# Side-chain replacements in a nanobody modelled against a NUDIX domain-containing protein

Target, a NUDIX domain-containing protein from Lactobacillales: MRARVIIYNPKLDSILLIHRKKNGRDYWVIPGGGAKNQETPTQTAIREIKEELDLDFVPQELSSIFEIAEEDEVQKVFLLKPI

Starting nanobody (the binder): QVQLVESGGGLVQAGGSLRLSCAASGRTSRLFLMGWFRQAQGKEREFVATIMVVVGFRYYTNSVKGRFTISRDDATNTVYLQMNSLKPEDTAIYYCAALRLDNFRITPDYDAWDYWGQGTQVTVSS

Predicted complex (target, then binder):
Amino acid sequence: MRARVIIYNPKLDSILLIHRKKNGRDYWVIPGGGAKNQETPTQTAIREIKEELDLDFVPQELSSIFEIAEEDEVQKVFLLKPI
Amino acid sequence: QVQLVESGGGLVQAGGSLRLSCAASGRTSRLFLMGWFRQAQGKEREFVATIMVVVGFRYYTNSVKGRFTISRDDATNTVYLQMNSLKPEDTAIYYCAALRLDNFRITPDYDAWDYWGQGTQVTVSS
Repeated sequence: MRARVIIYNPKLDSILLIHRKKNGRDYWVIPGGGAKNQETPTQTAIREIKEELDLDFVPQELSSIFEIAEEDEVQKVFLLKPI
Repeated sequence: QVQLVESGGGLVQAGGSLRLSCAASGRTSRLFLMGWFRQAQGKEREFVATIMVVVGFRYYTNSVKGRFTISRDDATNTVYLQMNSLKPEDTAIYYCAALRLDNFRITPDYDAWDYWGQGTQVTVSS
């Protein structure tokens, strides 16, 4: 199971992304990652965003948007808007 | 499979306006981004604008900011590009494109986008 978090600031009309470079090409990734142990999707989202971006938030700040079930892996996609 | 069908291209005077439409059909539930690219004669296809399907986030290349607006109608899976204050430099074939929910990547590189329309000509005369 993996969690992804779209961090959208509507006042700035922007999303917070992770910049990557592979084979000399730039791309940007929605932050997130795989569950550890028996984490819920929400716990995975909170942990991954803290690890990747050093941001703290509470579960109530997340809105679940959709899931993707592909092969043997489910990805849970959340929306996080700054308050 | 996703099919993209553009419409709304044509000839317009500089300073005028035009609205492009892109209707998506088929397996559209997996679309992450929809957007527009353009290709002027003798140039590489370039990114114009995108909308993130689920949250309405929009992004524009610098040369069209403030003049072009991308929007989406969820009920019809149709994306629009409202083009105002058109310039001769906006003359190009405009392509609708879509990117699937894979790897959750956002890129302006046209060769990374999954689906393409056939294109619609926009010609801006001086």

All structures and outcomes described here were computed, and none was tested experimentally. Residues are numbered sequentially along each chain, without an antibody numbering scheme.

The site lay mostly on the target's strands and combined hydrophobic residues (Ile6, Ile15, Leu17, Ile30, Phe66, Ile68) with charged ones (Arg4, Asp13, Arg25, Glu70). In the starting model, the binder's CDR2 lay against target Ile6, Asp13 to Ile15 and Phe66. In CDR3, Phe104 and Ile106 formed backbone hydrogen bonds with target Ile30 and Trp28, while Asp109 and Asp111 paired with target Arg25. CDR1 reached target Ile30 and Glu70. Each mutant was built on the best design so far and compared with it.

## 1. Arg105→Tyr

The Arg105→Tyr mutant ranked level with the starting design and was not retained. In CDR3, arginine had rested on target Tyr27, and tyrosine covered both Tyr27 and Val29. Binder Ile106 meanwhile lost contact with target Leu17, which may have offset the broader packing.

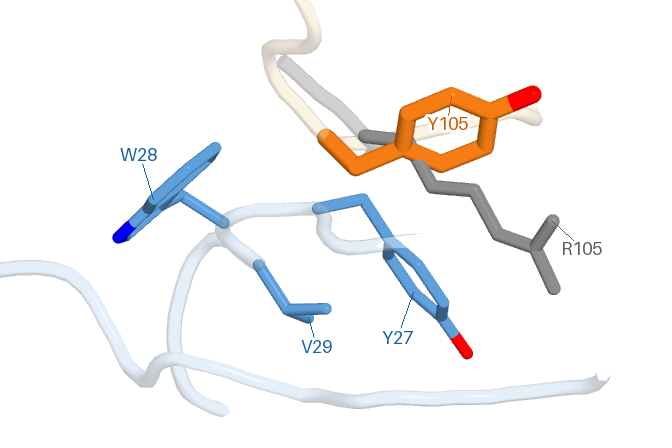
Arg105→Tyr beside target Tyr27, Trp28 and Val29, with the old side chain in gray, the new one in orange and target residues in blue. Dashes in these pictures mark polar contacts in a single prediction; the description keeps to bonds found in a majority of the models.

## 2. Asn103→His

Asn103→His made no appreciable difference in silico and was dropped. Neither side chain at this CDR3 position touched the target consistently, so there was probably little to gain. Binder Val55 and Phe57 lost their contacts with target Leu79 and Asp13, respectively, at no evident cost.

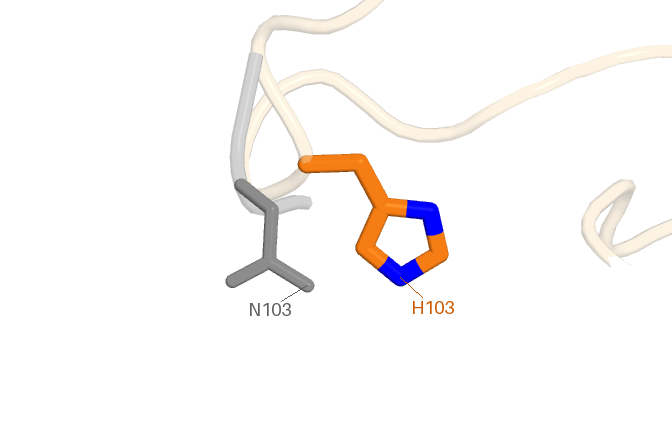
Asn103→His, with no target residue near enough to be drawn.

## 3. Arg30→Thr

With Arg30→Thr in CDR1, the ranking was essentially unchanged, and the starting design was kept. Arginine had formed a salt bridge with target Glu70, whereas threonine made no lasting contact. Binder Asp102 also ceased to sit close to Glu70, so relief of that repulsion may have compensated.

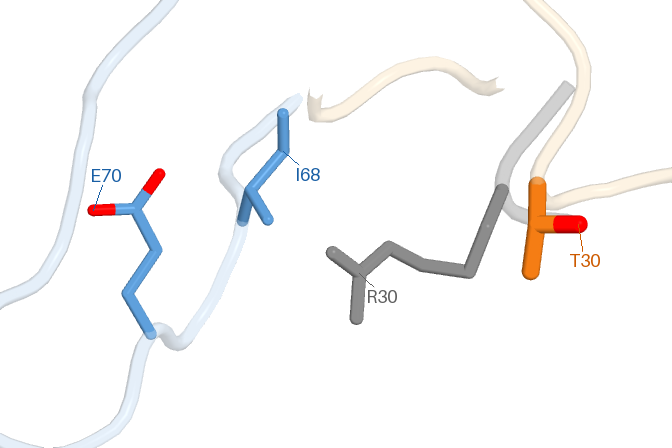
Arg30→Thr near target Ile68 and Glu70.

## 4. Arg30→Asn

The calculation neither favored nor disfavored Arg30→Asn, and arginine stayed. Asparagine only grazed target Glu70, and this time the repulsion involving binder Asp102 was not relieved. The simpler inference from both replacements was that the Arg30 salt bridge contributed little, as is common for ion pairs exposed to water.

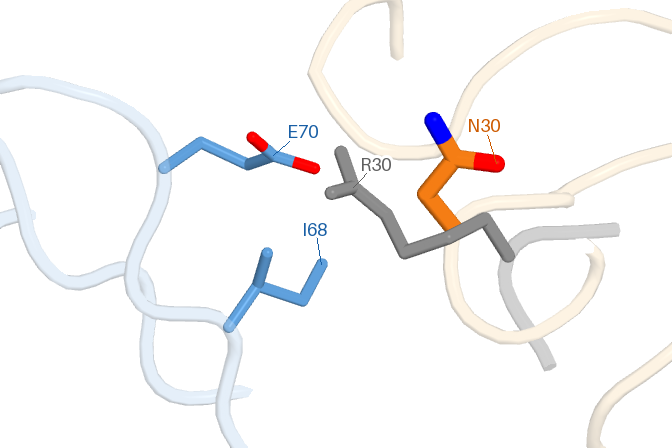
Arg30→Asn near target Ile68 and Glu70.

## 5. Phe57→Lys/Pro108→Met

The double mutant Phe57→Lys/Pro108→Met ranked worse and was discarded. Phe57 in CDR2 had lain across target Asp13, Ser14 and Ile15, and Pro108 in CDR3 had brushed target Trp28. The mutant could not be placed reliably, leaving its contacts unknown. Loss of the aromatic ring or of proline's restraint on the loop could each have been responsible.

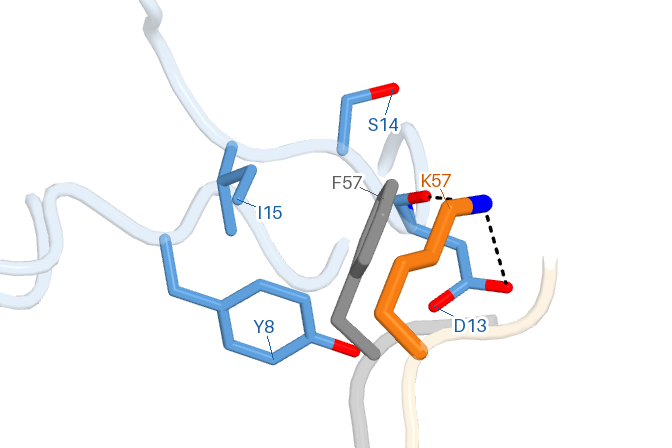
Phe57→Lys with target Tyr8, Asp13, Ser14 and Ile15.

## 6. Thr107→Ser

Thr107→Ser outperformed the starting design in silico and became the best design so far. Threonine in CDR3 had lightly touched target Asp26, and serine lightly touched both Asp26 and Tyr27. Binder Val55 also exchanged target Ile6 for Tyr8. These small shifts did not clearly explain the gain, although removing a methyl group may have let the loop settle more comfortably.

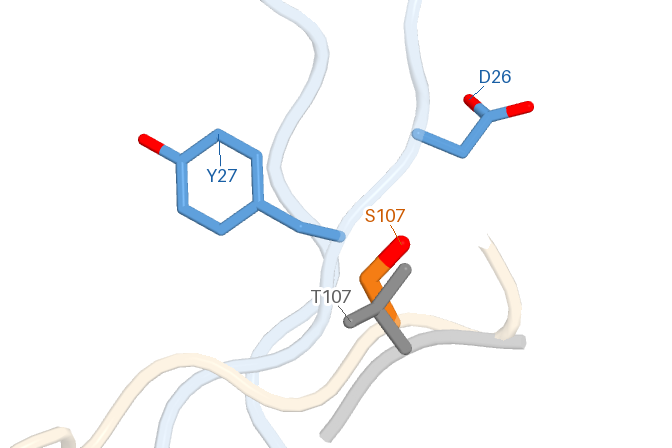
Thr107→Ser beside target Asp26 and Tyr27.

## 7. Phe57→Trp

The Phe57→Trp mutant was predicted to bind more tightly and was carried forward. Phenylalanine had by now contacted target Tyr8, Asp13, Ser14 and Ile15, and tryptophan kept all but Asp13. Nearby, binder Val55 regained target Ile6 and left Leu79. The larger indole ring plausibly covered the nonpolar surface of Tyr8 and Ile15 more fully.

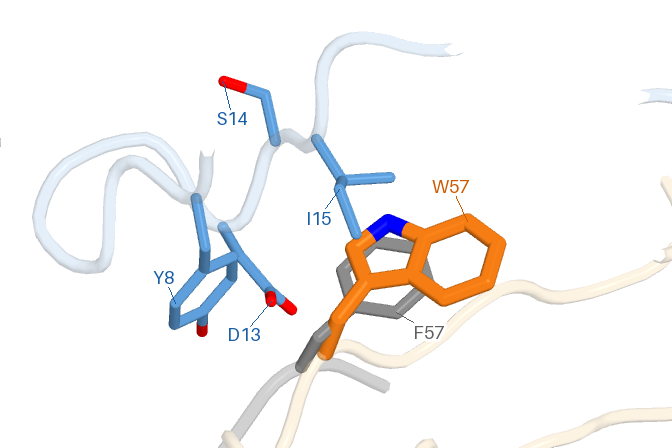
Phe57→Trp against target Tyr8, Asp13, Ser14 and Ile15.

## 8. Phe32→Leu/Asn103→Lys/Ile106→Phe

Phe32→Leu/Asn103→Lys/Ile106→Phe ranked better, and all three replacements were adopted. Leu32 in CDR1 preserved the packing on target Ile30, and Lys103, like asparagine, had no stable partner. Phe106 retained the backbone hydrogen bond and packing with target Trp28 but lacked isoleucine's contact with Leu17. The contacts offered no clear reason for the improvement, and no single replacement could be credited.

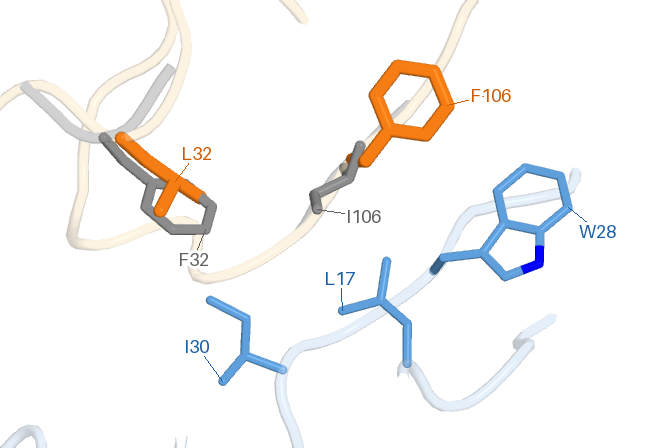
Ile106→Phe and Phe32→Leu with target Leu17, Trp28 and Ile30.

## 9. Leu32→Glu/Asp102→Gln/Ser107→His

The calculation strongly disfavored Leu32→Glu/Asp102→Gln/Ser107→His, which was rejected. The binder adopted a different pose. Its residue 32 left target Ile30 and placed a negative charge near Asp13, while residue 102 moved from target Glu70 to Tyr8. His107 lost serine's light contacts with target Asp26 and Tyr27. A carboxylate facing Ile30, or a bulky ring at 107, may have destabilized the original arrangement, but the effects were not separated.

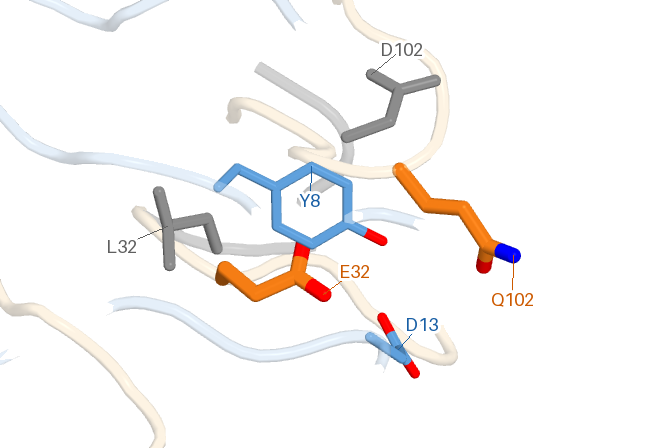
Asp102→Gln and Leu32→Glu near target Tyr8 and Asp13, with the previous binder superimposed on the new pose.

## 10. Phe104→Leu/Arg105→Tyr

Combining Phe104→Leu/Arg105→Tyr gave a mutant that outperformed the best design so far in silico and replaced it. Leu104 kept the backbone hydrogen bond to target Ile30 and the packing on Arg4, Ile30 and Ile68, trading Gln75 and Val77 for Phe66. Tyr105 lay on target Tyr27 and Val29, as arginine had in the parent design. Binder Ser107 gained a hydrogen bond to the backbone of target Asp26 and firmer contact with Tyr27, while Asp102 took over target Ile68 from binder Leu101.

The smaller leucine may have let CDR3 seat more closely. Arg105→Tyr had been neutral alone, but in a different background, so the gain could not be assigned to leucine with certainty.

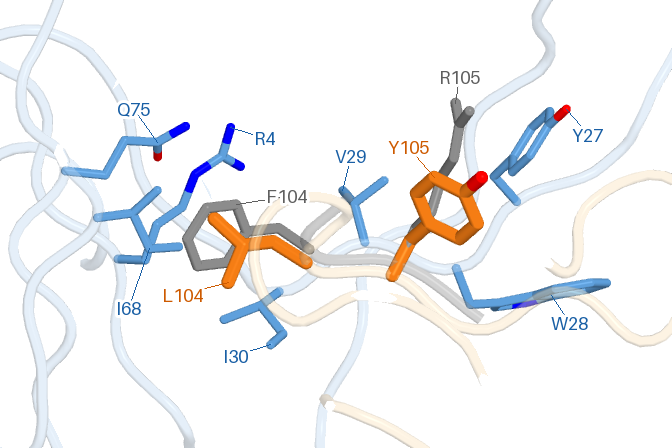
Phe104→Leu and Arg105→Tyr among target Arg4, Tyr27, Trp28, Val29, Ile30, Ile68 and Gln75.

## 11. Asp109→Glu

Asp109→Glu left the ranking about where it was and was not kept. Aspartate in CDR3 had by this stage only skimmed target Arg25 and Asp26. The longer glutamate brought its charge near that of Asp26, and binder Asp111 stopped packing on Arg25. The absence of a clear penalty suggested a tolerant edge of the interface.

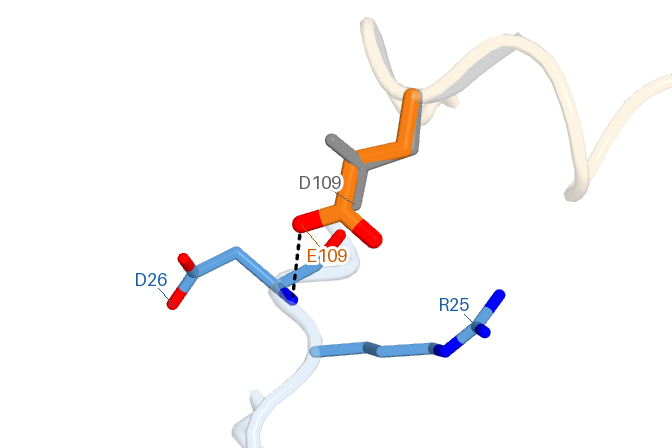
Asp109→Glu near target Arg25 and Asp26.

## 12. Ala112→Tyr

The Ala112→Tyr mutant performed comparably in silico and was set aside. Alanine in CDR3 had scarcely reached target Tyr27. Tyrosine packed on both Arg25 and Tyr27, and binder Asp109 recovered its salt bridge with Arg25. Additional contact at this edge thus brought no evident benefit.

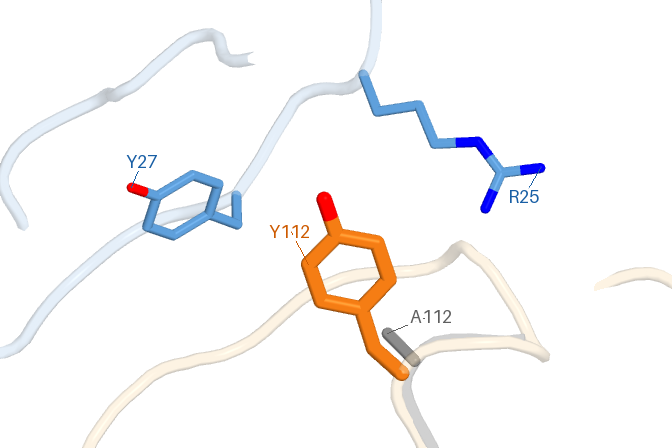
Ala112→Tyr beside target Arg25 and Tyr27.

## 13. Leu104→Asp

Leu104→Asp was predicted to bind much more weakly, so leucine remained. Aspartate kept the backbone hydrogen bond to target Ile30 and formed a salt bridge with Arg4, but lost the packing on Ile30, Phe66 and Ile68. Restored contacts elsewhere, including binder Arg30 with target Glu70 and binder Leu101 with target Ile68, did not compensate. The ion pair probably could not repay the cost of stripping water from a carboxylate and leaving a hydrophobic patch poorly covered.

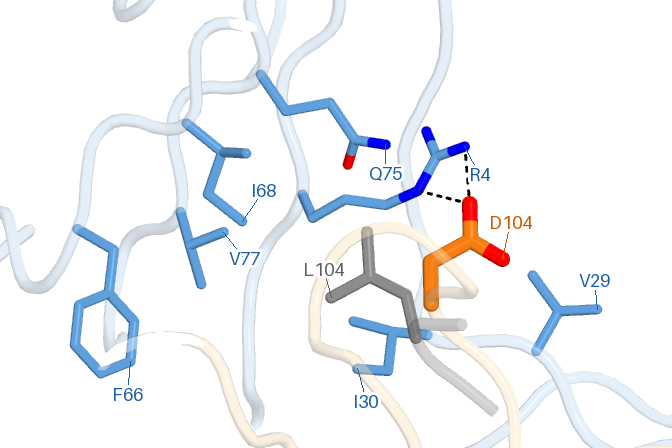
Leu104→Asp amid target Arg4, Val29, Ile30, Phe66, Ile68, Gln75 and Val77.

## 14. Leu32→Ser/Gly56→Tyr/Phe106→Met

Leu32→Ser/Gly56→Tyr/Phe106→Met underperformed by a wide margin in silico and was abandoned. Previously, Leu32 had packed on target Ile30, Gly56 in CDR2 had sat just within reach of target Tyr8 and Asp13, and the Phe106 backbone had bonded to target Trp28. No dependable pose emerged for the mutant. Lost hydrophobic contact at 32, crowding at 56 and altered support for CDR3 at 106 were all possible causes.

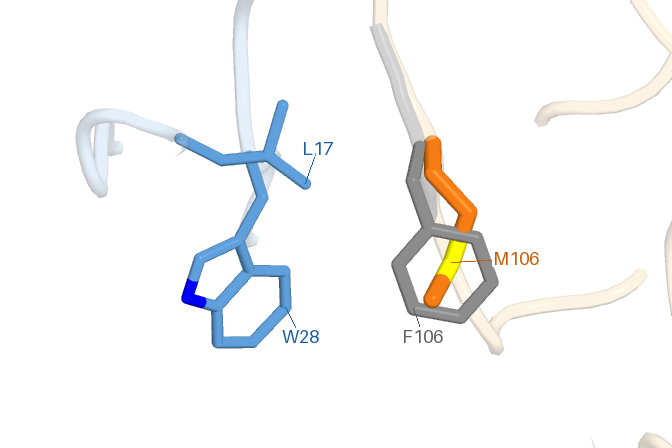
Phe106→Met with target Leu17 and Trp28.

## 15. Leu101→Arg

No clear change in rank followed Leu101→Arg, and the best design so far stood. Both side chains at this CDR3 position packed on target Phe66. Arginine's aliphatic stem could presumably substitute for leucine while its charged tip remained in water.

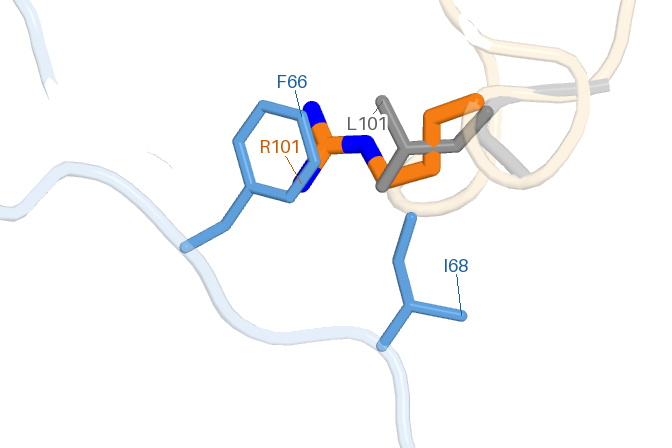
Leu101→Arg beside target Phe66 and Ile68.

## 16. Leu32→Phe/Met52→Trp/Trp57→Thr

The Leu32→Phe/Met52→Trp/Trp57→Thr mutant ranked far worse and was not adopted. Phe32 still packed on target Ile30, and Trp52 in CDR2 added target Leu17 to methionine's contact with Ile15. Thr57, however, retained only target Ser14, losing Tyr8 and Ile15. CDR2 loosened further as Val54 left target Phe66, Val55 left Ile6, and Arg58 lost a backbone hydrogen bond to Asp13. Removal of the ring at 57 was a plausible cause, though the bulk of Trp52 could also have displaced the loop.

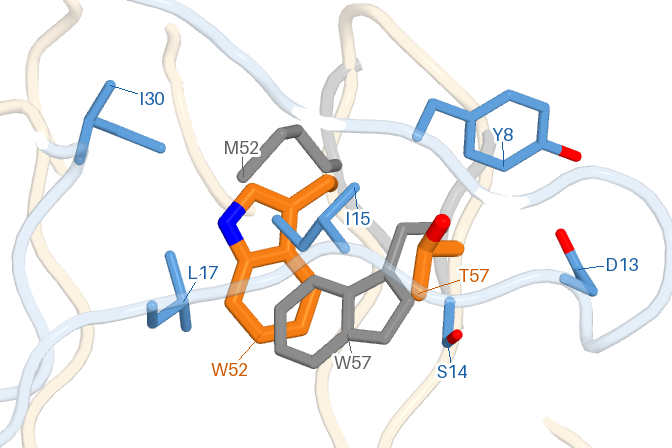
Trp57→Thr and Met52→Trp with target Tyr8, Asp13, Ser14, Ile15, Leu17 and Ile30.

## Final design and requirements of the site

The best design overall was mutant 10, which carried Phe32→Leu/Phe57→Trp/Asn103→Lys/Phe104→Leu/Arg105→Tyr/Ile106→Phe/Thr107→Ser. It ranked far better than the starting design, and its interface was predicted with confidence.

Final sequence: QVQLVESGGGLVQAGGSLRLSCAASGRTSRLLLMGWFRQAQGKEREFVATIMVVVGWRYYTNSVKGRFTISRDDATNTVYLQMNSLKPEDTAIYYCAALRLDKLYFSPDYDAWDYWGQGTQVTVSS

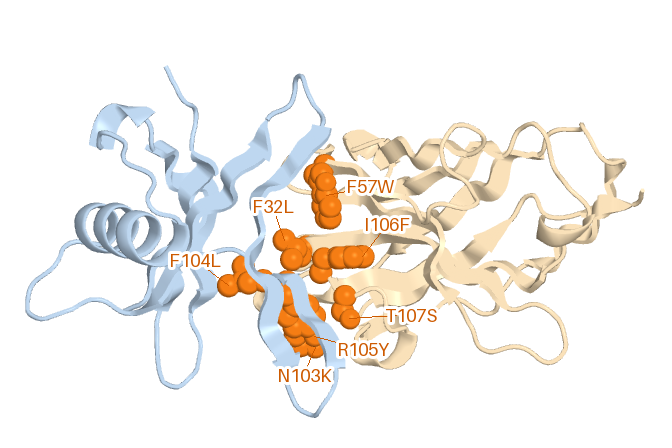
The final complex, with the target in pale blue, the binder in pale orange and side chains that differ from the start as orange spheres.

The predictions favored a CDR3 joined to target Ile30 and Trp28 through the backbone of binder residues 104 and 106. Position 104 called for a hydrophobic side chain against target Ile30, Phe66 and Ile68, with leucine in the best design. A small serine was preferred at 107, beside target Asp26 and Tyr27.

In CDR2, the calculation favored a large aromatic at 57, with tryptophan best among those tried, over target Tyr8 and Ile15. Binder Met52, Val54 and Val55 supplied adjoining nonpolar contacts, and Arg58 paired with target Asp13. Every retained design also kept a hydrophobic residue at CDR1 position 32 against target Ile30. Binder positions 30, 101, 103, 105, 109 and 112 tolerated the single replacements tried.

The clearest change to avoid was a negative charge at 104, even with target Arg4 available as a partner. Polar residues at 32, nonaromatic residues at 57 and added bulk at 52, 56 or 107 were also disfavored, though only in combination with other replacements. Overall, the predictions favored well-fitted nonpolar packing around the backbone hydrogen bonds over additional salt bridges.